Engineer: Two chains to work from, each numbered sequentially from its first residue.
The target, a cupin type-2 domain-containing protein from bacteria: MERRIEAVGRYELLQDYSGAQMSIRILRLRGGEESVQRHVHNRSAQVYVALVGRLLVERDGEETIIEPYETAEVPPGTVHGARPLDEEAIVANISVPPLAPDDQIPASRLESANWG
The binder, a nanobody and the first parent sequence: QVQLQESGGGLVQAGGSLRLSCTASGRTSSIGSMGWFRQAPGKDREFVAAISWDGGSTDNAGSVKGRFTISRDNAKNTVYLQMNSLKPEDTAVYYCAALLFGWVRDYPGEAYWGQGTQVTVSS

Structure prediction before any mutation:
Amino acid sequence: MERRIEAVGRYELLQDYSGAQMSIRILRLRGGEESVQRHVHNRSAQVYVALVGRLLVERDGEETIIEPYETAEVPPGTVHGARPLDEEAIVANISVPPLAPDDQIPASRLESANWG
Amino acid sequence: QVQLQESGGGLVQAGGSLRLSCTASGRTSSIGSMGWFRQAPGKDREFVAAISWDGGSTDNAGSVKGRFTISRDNAKNTVYLQMNSLKPEDTAVYYCAALLFGWVRDYPGEAYWGQGTQVTVSS
Repeated sequence: MERRIEAVGRYELLQDYSGAQMSIRILRLRGGEESVQRHVHNRSAQVYVALVGRLLVERDGEETIIEPYETAEVPPGTVHGARPLDEEAIVANISVPPLAPDDQIPASRLESANWG
Repeated sequence: QVQLQESGGGLVQAGGSLRLSCTASGRTSSIGSMGWFRQAPGKDREFVAAISWDGGSTDNAGSVKGRFTISRDNAKNTVYLQMNSLKPEDTAVYYCAALLFGWVRDYPGEAYWGQGTQVTVSS
């Protein structure tokens, strides 16, 4: 079965490498419409490395802006999301161990809305 | 946590215009897109229009294209829906939505929602 990482958001996948020890995905996110939706990985730790543009990264409610060549670490179990702050962002997403197909879990809850 | 407050609804004759406003408060720096949905009595909530945080991308439902215009004032954390050439079928409760990460049309279940504002178009 071809391994597919379930998409959590809209972005362009420039690289999708998976080795024995780690996986590397390189994402292009265009401003406005594209982002990584809030989700969690229970097994893999991830590091986001900004390559082009600024990226807003949220981790368990804490916002950080990373500029090119800066990093944001996402431990297992951390609910996180990301979006560009400029016209585009290119980011490397490194997962250790390699990101499993079933280890991309969308955020399970948002605050209640009155319309239910 | 994001709170949304709609205003500008009301009663208008067919062919008329209204401008809806939605002001966001709370954790607004993370908002990636905002939009409008509407729900007429006995019908499902439907998408109306969306705009990105920088205003560079907009989208409109086919039924309102050319008549409704969405715009954003980031300094006021406010999104507007200019509704022209209103028809009786535009009668609905209009809801503002905000999404922290992504396009609000694509992921409405992940969005924050306002309480809604009633728009009634008489023939």
Where on the target does the nanobody sit?

Analyst: On a patch of strands and loops. The strands supply the target's Arg30, Leu56, Glu58, Glu63 and the run from Gly81 to Pro84; the loops supply Gly9, Arg10, the stretch from Gly31 to Arg38, and Leu85 to Glu87. It is a mixed surface, with both charges, exposed backbone and a few greasy spots. Every structure and binding effect we discuss is inferred by computation; none has been observed in an experiment.

Engineer: The first step puts leucine in place of the binder's Gly32, in CDR1. Is this variant predicted to be the better binder?

Analyst: No, it is predicted to be worse, so the parent sequence stays. Gly32 makes only slight contact with the target's Gly32 and Arg83. The leucine variant has no reliably modelled position, so its contacts can't explain the drop. One possible reason is that a greasy side chain suits a spot beside a charged arginine poorly.

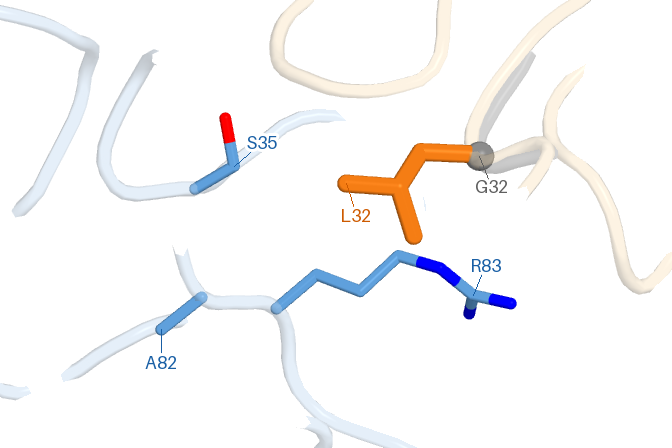
Close-up of leucine in place of the binder's Gly32, with the target's Ser35, Ala82 and Arg83; the old side chain is gray, the new one orange and the target blue. The close-ups each come from a single predicted structure, whose polar contacts are dashed; the description keeps to bonds found in a majority of the models.

Engineer: Next, a double substitution in CDR3: tyrosine in place of Glu110 and phenylalanine in place of Ala111. What is the expected binding outcome?

Analyst: Probably diminished binding, and the parent sequence is kept. Glu110 lightly touches the target's Gln37, while Ala111 has no lasting contact. Neither new side chain is placed with confidence. Losing glutamate's charge may hurt, but the pair doesn't show which change matters.

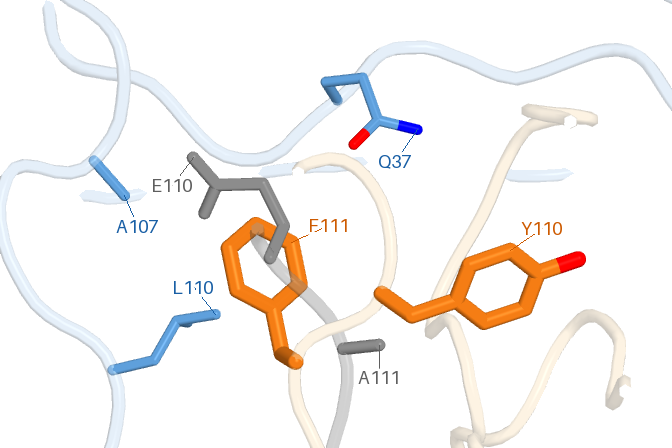
Close-up of tyrosine in place of Glu110 and phenylalanine in place of Ala111, with the target's Gln37, Ala107 and Leu110.

Engineer: Then take tyrosine in place of Glu110 by itself. Would that disrupt binding to the target?

Analyst: Yes, binding is predicted to be disrupted, and the parent sequence is unchanged. This substitution is therefore harmful in the model without any help from position 111. The light contact with the target's Gln37 is the only one at stake, and the tyrosine's own position is uncertain. A plausible reason is the loss of a charged, strongly polar group beside a polar residue.

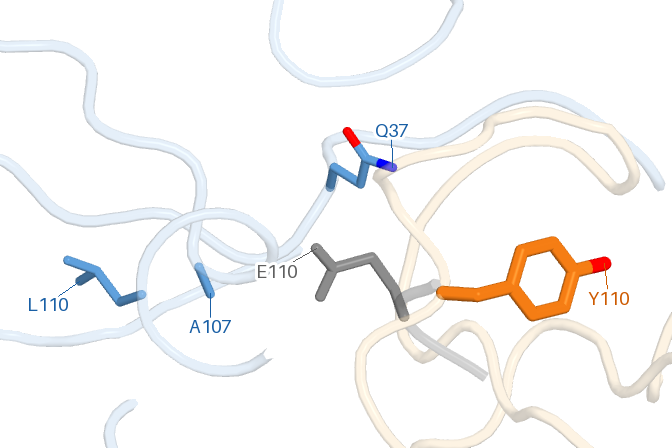
Close-up of tyrosine in place of the binder's Glu110, with the target's Gln37, Ala107 and Leu110.

Engineer: Now glycine in place of Phe101, further back in CDR3. Does the variant lose affinity for the target?

Analyst: Yes, a loss of affinity is predicted, so Phe101 stays. Its ring packs against the target's Arg38, Glu58, Gly81, Ala82 and Arg83, and its backbone hydrogen-bonds to Gln37. Glycine has no side chain to fill that space, which is the likely reason, though the variant's pose is not dependable.

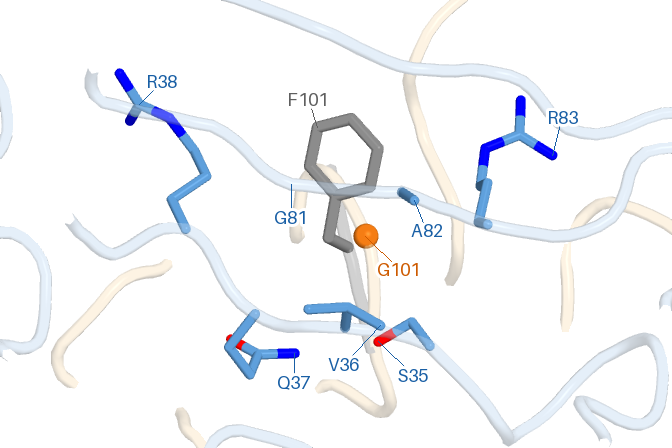
Close-up of glycine in place of the binder's Phe101, with the target's Ser35, Val36, Gln37, Arg38, Gly81, Ala82 and Arg83.

Engineer: Over to CDR2, with asparagine in place of Ser57. Is it predicted to be the better binder?

Analyst: No, predicted worse; the parent sequence keeps Ser57. That small serine rests against the target's Glu33. Asparagine is larger and may fit less well there, but its modelled position is too uncertain to show what goes wrong.

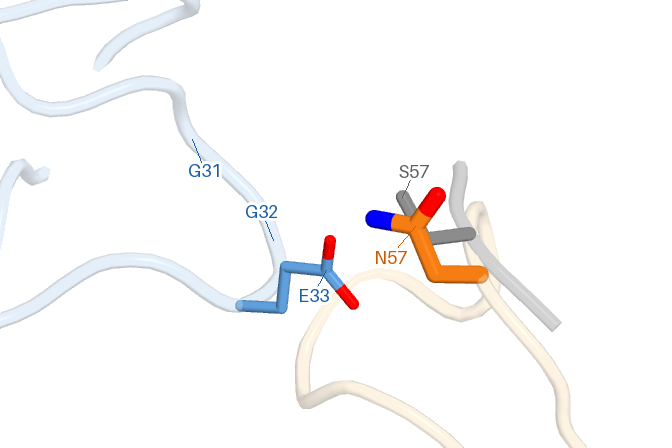
Close-up of asparagine in place of the binder's Ser57, with the target's Gly31, Gly32 and Glu33.

Engineer: Back in CDR1, phenylalanine in place of Ile31. What is the expected outcome?

Analyst: Probably improved binding, so Phe31 enters the parent sequence. The contacts don't explain why. Ile31's backbone hydrogen bond to the target's Arg83 disappears, and Phe31 has no steady contact of its own. Nearby, Arg27 loses its bond to the backbone of Gly61, Ser29 its backbone bond to Arg83, and Ser30 its bond to Glu63. The one gain is the binder's Trp53 packing on the target's Gly32.

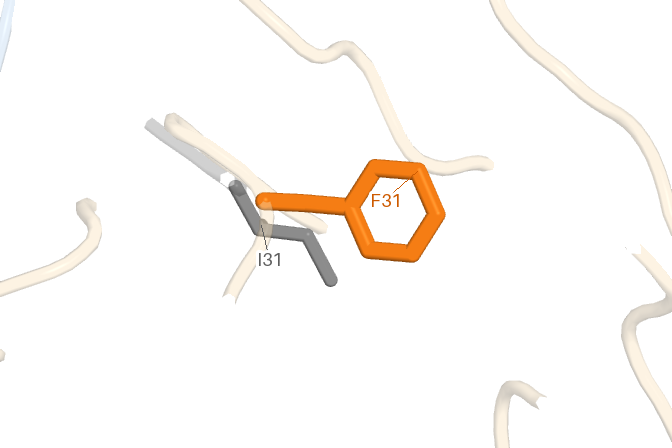
Close-up of phenylalanine in place of the binder's Ile31, where no target residue is close enough to be drawn.

Engineer: With Phe31 in place, the next step pairs glutamine for Asp106 with tyrosine for Glu110, both in CDR3. Would this disrupt binding?

Analyst: Yes, the prediction is severe disruption, and the parent sequence stands. Asp106 forms a salt bridge with the target's Arg10, and Glu110 lightly touches Gln37 and Ser108. Uncharged glutamine cannot keep that salt bridge, a likely part of the damage. Still, the two effects aren't separated, and neither new side chain is placed reliably.

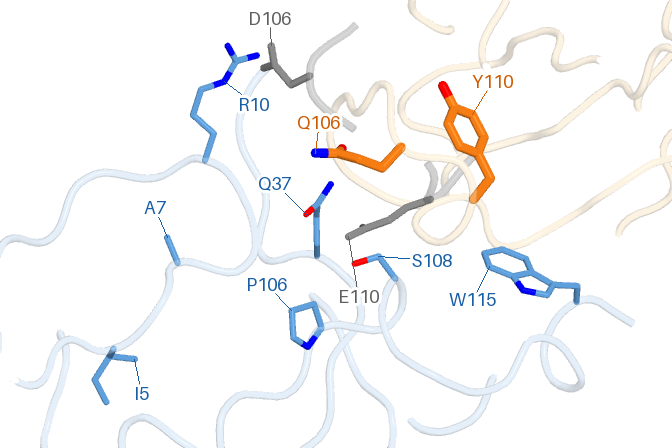
Close-up of glutamine in place of Asp106 and tyrosine in place of Glu110, with the target's Ile5, Ala7, Arg10, Gln37, Pro106, Ser108 and Trp115.

Engineer: Another pair: threonine in place of Phe101 and tyrosine in place of Asp106. Does this variant lose affinity?

Analyst: Yes, a large loss is predicted, so both original residues remain. Threonine is too small and polar to replace the phenylalanine's broad packing, and tyrosine lacks the negative charge that pairs with the target's Arg10. Either could account for the loss; the pair can't say which dominates, and the pose is unclear.

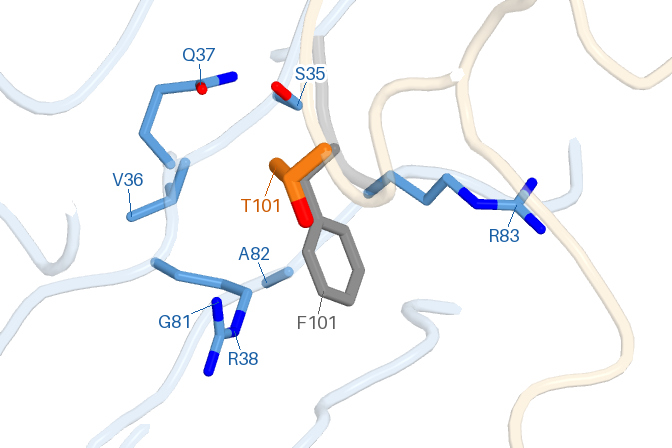
Close-up of the site of threonine in place of Phe101, from the variant that also has tyrosine in place of Asp106, with the target's Ser35, Val36, Gln37, Arg38, Gly81, Ala82 and Arg83.

Engineer: In CDR2, isoleucine in place of Asp54. Is that the better binder?

Analyst: Yes, predicted far better, and Ile54 joins the parent sequence. Asp54 only grazes the target's Gly32, whereas Ile54 packs against Gly31, Leu85, Asp86 and Glu87. The likely reason is greasy bulk where there was a negative charge near two acidic residues. Ser52 also changes: it gains side-chain hydrogen bonds to Glu33 and to the backbones of Gly32 and Glu33, while its packing on Gly32, and Trp53's, is lost.

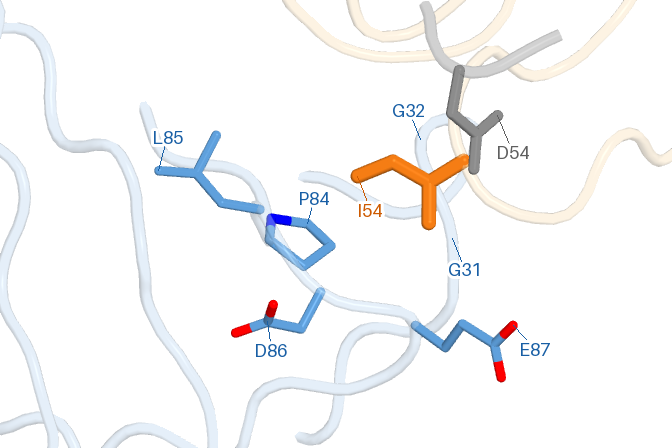
Close-up of isoleucine in place of the binder's Asp54, with the target's Gly31, Gly32, Pro84, Leu85, Asp86 and Glu87.

Engineer: Returning to the binder's Gly32, what is expected from tryptophan there?

Analyst: Probably much diminished binding; glycine stays. It lightly touches the target's Gly32, Glu33 and Arg83. Tryptophan is very large and mostly greasy, which may suit this polar spot badly, but no trustworthy pose shows how.

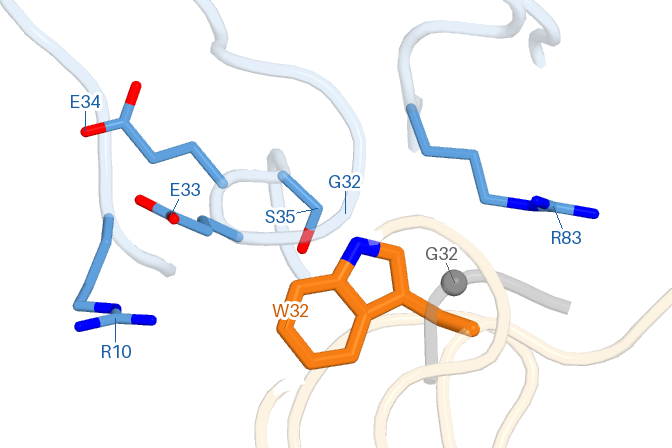
Close-up of tryptophan in place of the binder's Gly32, with the target's Arg10, Gly32, Glu33, Glu34, Ser35 and Arg83.

Engineer: And lysine in place of Phe101? Would it disrupt binding?

Analyst: Yes, badly, according to the prediction, and Phe101 is retained. In this parent sequence its ring also reaches the target's Ser35, Gln37 and Leu56. Lysine swaps a greasy ring for a positive charge near Arg38 and Arg83, a probable source of trouble, although its placement is unresolved.

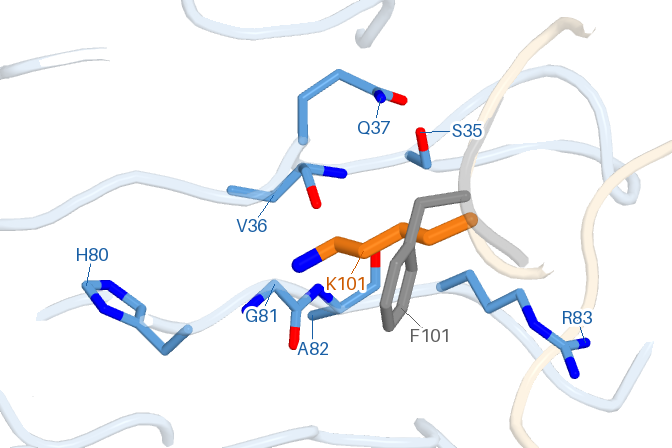
Close-up of lysine in place of the binder's Phe101, with the target's Ser35, Val36, Gln37, His80, Gly81, Ala82 and Arg83.

Engineer: Next, glycine in place of Ile54. Does the variant lose affinity?

Analyst: Yes, affinity is predicted to fall, so Ile54 stays. Its packing on the target's Gly31, Leu85, Asp86 and Glu87 shrinks to faint contact with Gly31, Gly32 and Glu87. Ser52 also loses its bonds to the backbones of Gly32 and Glu33. Since glycine is uncharged too, removing the original aspartate's charge is probably not the whole benefit of isoleucine; its bulk seems to count.

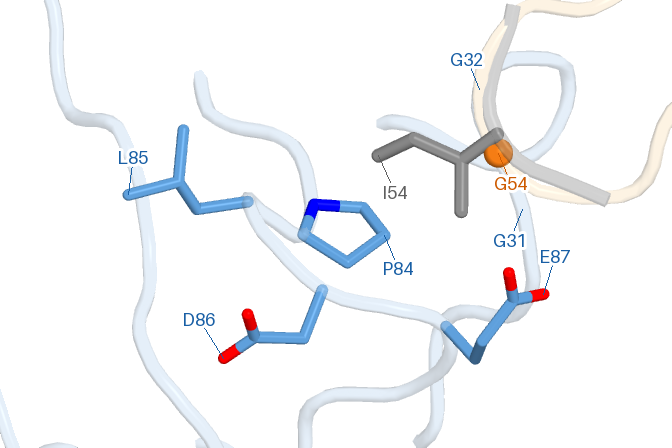
Close-up of glycine in place of the binder's Ile54, with the target's Gly31, Gly32, Pro84, Leu85, Asp86 and Glu87.

Engineer: A pair spanning two loops: alanine in place of Arg27 in CDR1, and aspartate in place of Gly102 in CDR3. Is it the better binder?

Analyst: No, predicted far worse, and the parent sequence is unchanged. Arg27 forms a salt bridge with the target's Glu63, despite lying near the like-charged Arg83; alanine cannot. Gly102 makes backbone hydrogen bonds to Ser35 and Gln37, which a side chain there might disturb. The new pose is uncertain and the blame can't be divided.

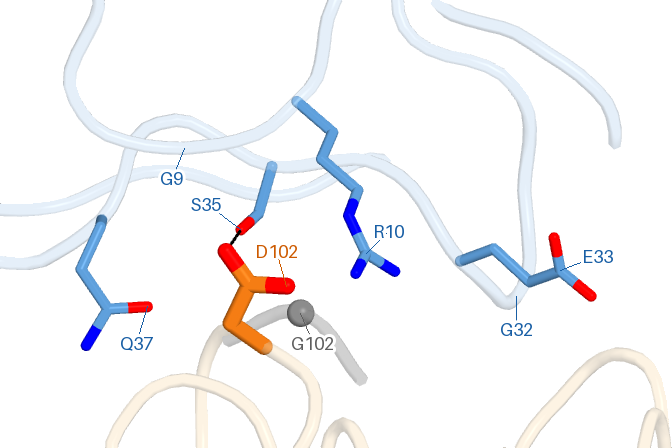
Close-up of the site of aspartate in place of Gly102, from the variant that also has alanine in place of Arg27, with the target's Gly9, Arg10, Gly32, Glu33, Ser35 and Gln37.

Engineer: Now glutamine in place of the binder's Gly32, together with isoleucine in place of Leu100 in CDR3. What is the expected outcome?

Analyst: Probably improved binding, so both enter the parent sequence. Gln32's side chain hydrogen-bonds to the backbones of the target's Gly31 and Glu34 and packs on Arg83; a polar chain plausibly suits that exposed backbone. Ile100 keeps Leu100's backbone bond to Arg83. Tyr107 gains packing on Gly9, while Ser52 trades its hydrogen bonds for packing on Gly32. The contacts point towards Gln32, but the pair doesn't prove it.

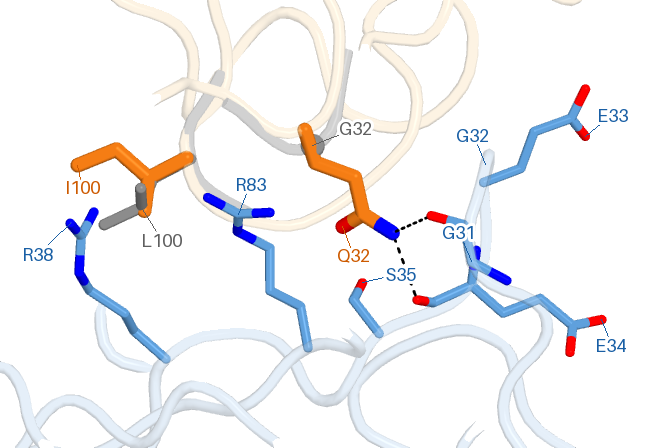
Close-up of glutamine in place of the binder's Gly32 and isoleucine in place of Leu100, with the target's Gly31, Gly32, Glu33, Glu34, Ser35, Arg38 and Arg83.

Engineer: Phe101 again, this time replaced by leucine. Would that disrupt binding?

Analyst: No, predicted binding looks about the same; with no gain, the parent sequence keeps Phe101. Leucine retains the backbone bond to the target's Gln37 and the packing on Gly81, Ala82 and Arg83, but not on Arg38 or Glu58. Glu110 gains a salt bridge with Arg38, while Ser29's bond to Glu63, Gly102's to Ser35 and Tyr107's packing on Gly9 are lost. Greasy bulk, rather than an aromatic ring as such, may be what this site needs.

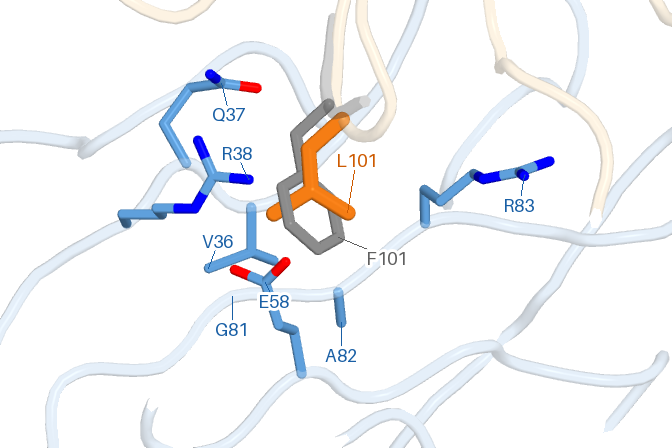
Close-up of leucine in place of the binder's Phe101, with the target's Val36, Gln37, Arg38, Glu58, Gly81, Ala82 and Arg83.

Engineer: One residue along, lysine in place of Gly102. Does it lose affinity?

Analyst: Yes, a large loss is predicted, and glycine remains. Its backbone hydrogen bond to the target's Ser35 is the contact at risk. A long side chain may not fit where glycine does, but the variant's pose is too unsure to confirm that.

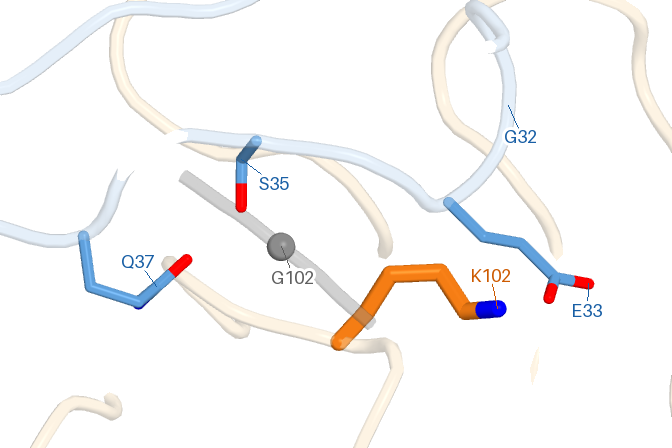
Close-up of lysine in place of the binder's Gly102, with the target's Gly32, Glu33, Ser35 and Gln37.

Engineer: Next, glycine in place of Gln32 along with serine in place of Ile54. Is this the better binder?

Analyst: No, predicted worse; the parent sequence holds. Gly32 merely grazes the target's Arg83, without glutamine's hydrogen bonds to Gly31 and Glu34. Ser54 has no steady contact in place of isoleucine's packing. A new backbone bond from Gly102 to Gln37 evidently doesn't compensate. Lost contact at both sites is the likely reason, in unknown shares.

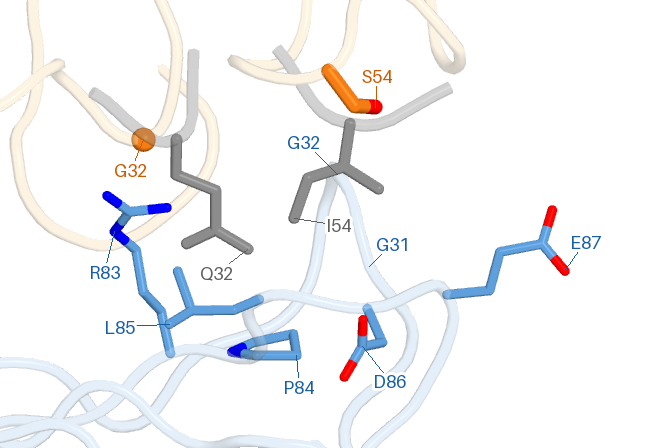
Close-up of glycine in place of Gln32 and serine in place of Ile54, with the target's Gly31, Gly32, Arg83, Pro84, Leu85, Asp86 and Glu87.

Engineer: Another pair: aspartate in place of Ser29 in CDR1 and glutamine in place of Phe101. What outcome is expected?

Analyst: Probably much diminished binding, so neither is adopted. Ser29 hydrogen-bonds to the target's Glu63, and aspartate would bring a negative charge towards another. Glutamine is a polar stand-in for Phe101's greasy ring. Both are plausible causes, but they aren't separated and the pose is unreliable.

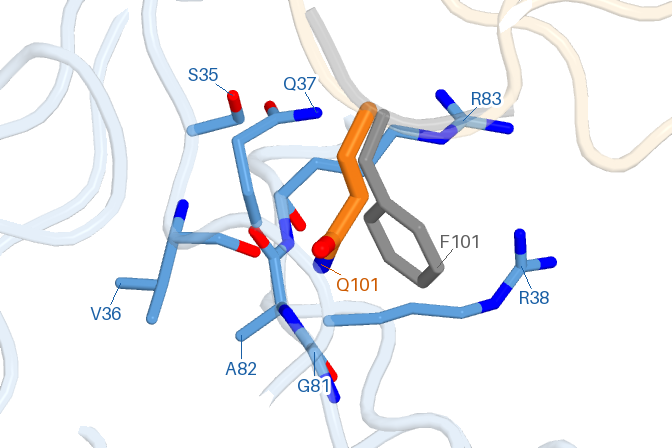
Close-up of the site of glutamine in place of Phe101, from the variant that also has aspartate in place of Ser29, with the target's Ser35, Val36, Gln37, Arg38, Gly81, Ala82 and Arg83.

Engineer: And methionine in place of Glu110? Would it disrupt binding?

Analyst: Yes, disruption is predicted, and Glu110 stays. Its hydrogen bond to the target's Gln37 gives way to methionine packing on the same residue. Phe101 gains packing on Ser35 and Leu56, yet the prediction still falls. Greasy contact seems a poor substitute for a polar, charged group here.

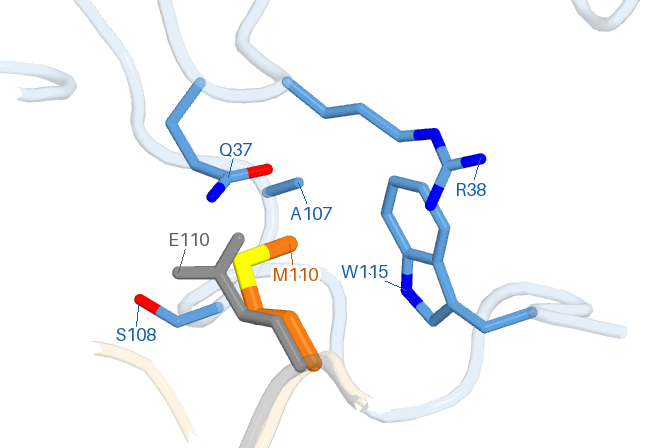
Close-up of methionine in place of the binder's Glu110, with the target's Gln37, Arg38, Ala107, Ser108 and Trp115.

Engineer: That is the last step. Which sequence comes out best?

Analyst: The parent sequence set by the Gln32 and Ile100 step, which also carries Phe31 and Ile54. It is predicted to bind far better than the starting nanobody, with moderate confidence in the modelled interface.
The best design: QVQLQESGGGLVQAGGSLRLSCTASGRTSSFQSMGWFRQAPGKDREFVAAISWIGGSTDNAGSVKGRFTISRDNAKNTVYLQMNSLKPEDTAVYYCAALIFGWVRDYPGEAYWGQGTQVTVSS

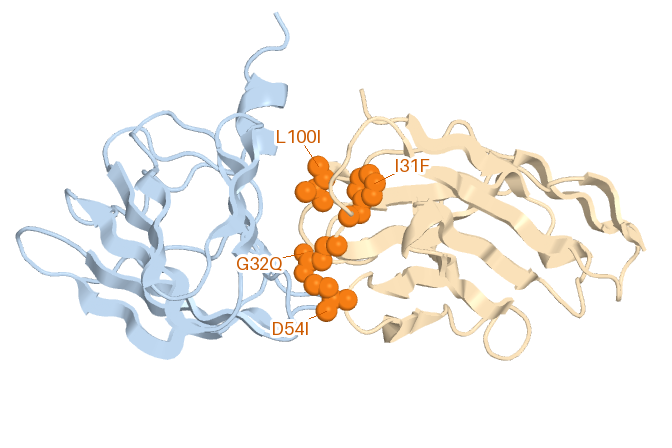
The whole final complex, with the target in pale blue, the binder in pale orange and the side chains that differ from the start as orange spheres.

Engineer: So what does this target want from a binder?

Analyst: The predictions favor a greasy side chain of good size at 101, against the target's Gly81, Ala82 and Arg83. Phenylalanine and leucine come out level; glycine and lysine fail alone, and threonine and glutamine fail in pairs. At 54 they favor isoleucine, packed by Leu85, over aspartate or glycine.

Polar and charged partners matter around these spots. Glu110 is favored over tyrosine or methionine beside the target's Gln37. Keeping Asp106 opposite Arg10 and Arg27 opposite Glu63 looks sensible, though both were changed only in pairs. At 32, glutamine looks promising for reaching exposed backbone, again from paired evidence, while leucine and tryptophan are disfavored.

Small residues are favored at two places: Gly102, where lysine alone and aspartate in a pair do badly, and Ser57, where asparagine does. An added negative charge at 29, facing Glu63, is best avoided, with the same caution about pairs. Phe31 is favored for reasons the contacts don't reveal, and the separate value of Ile100 remains open.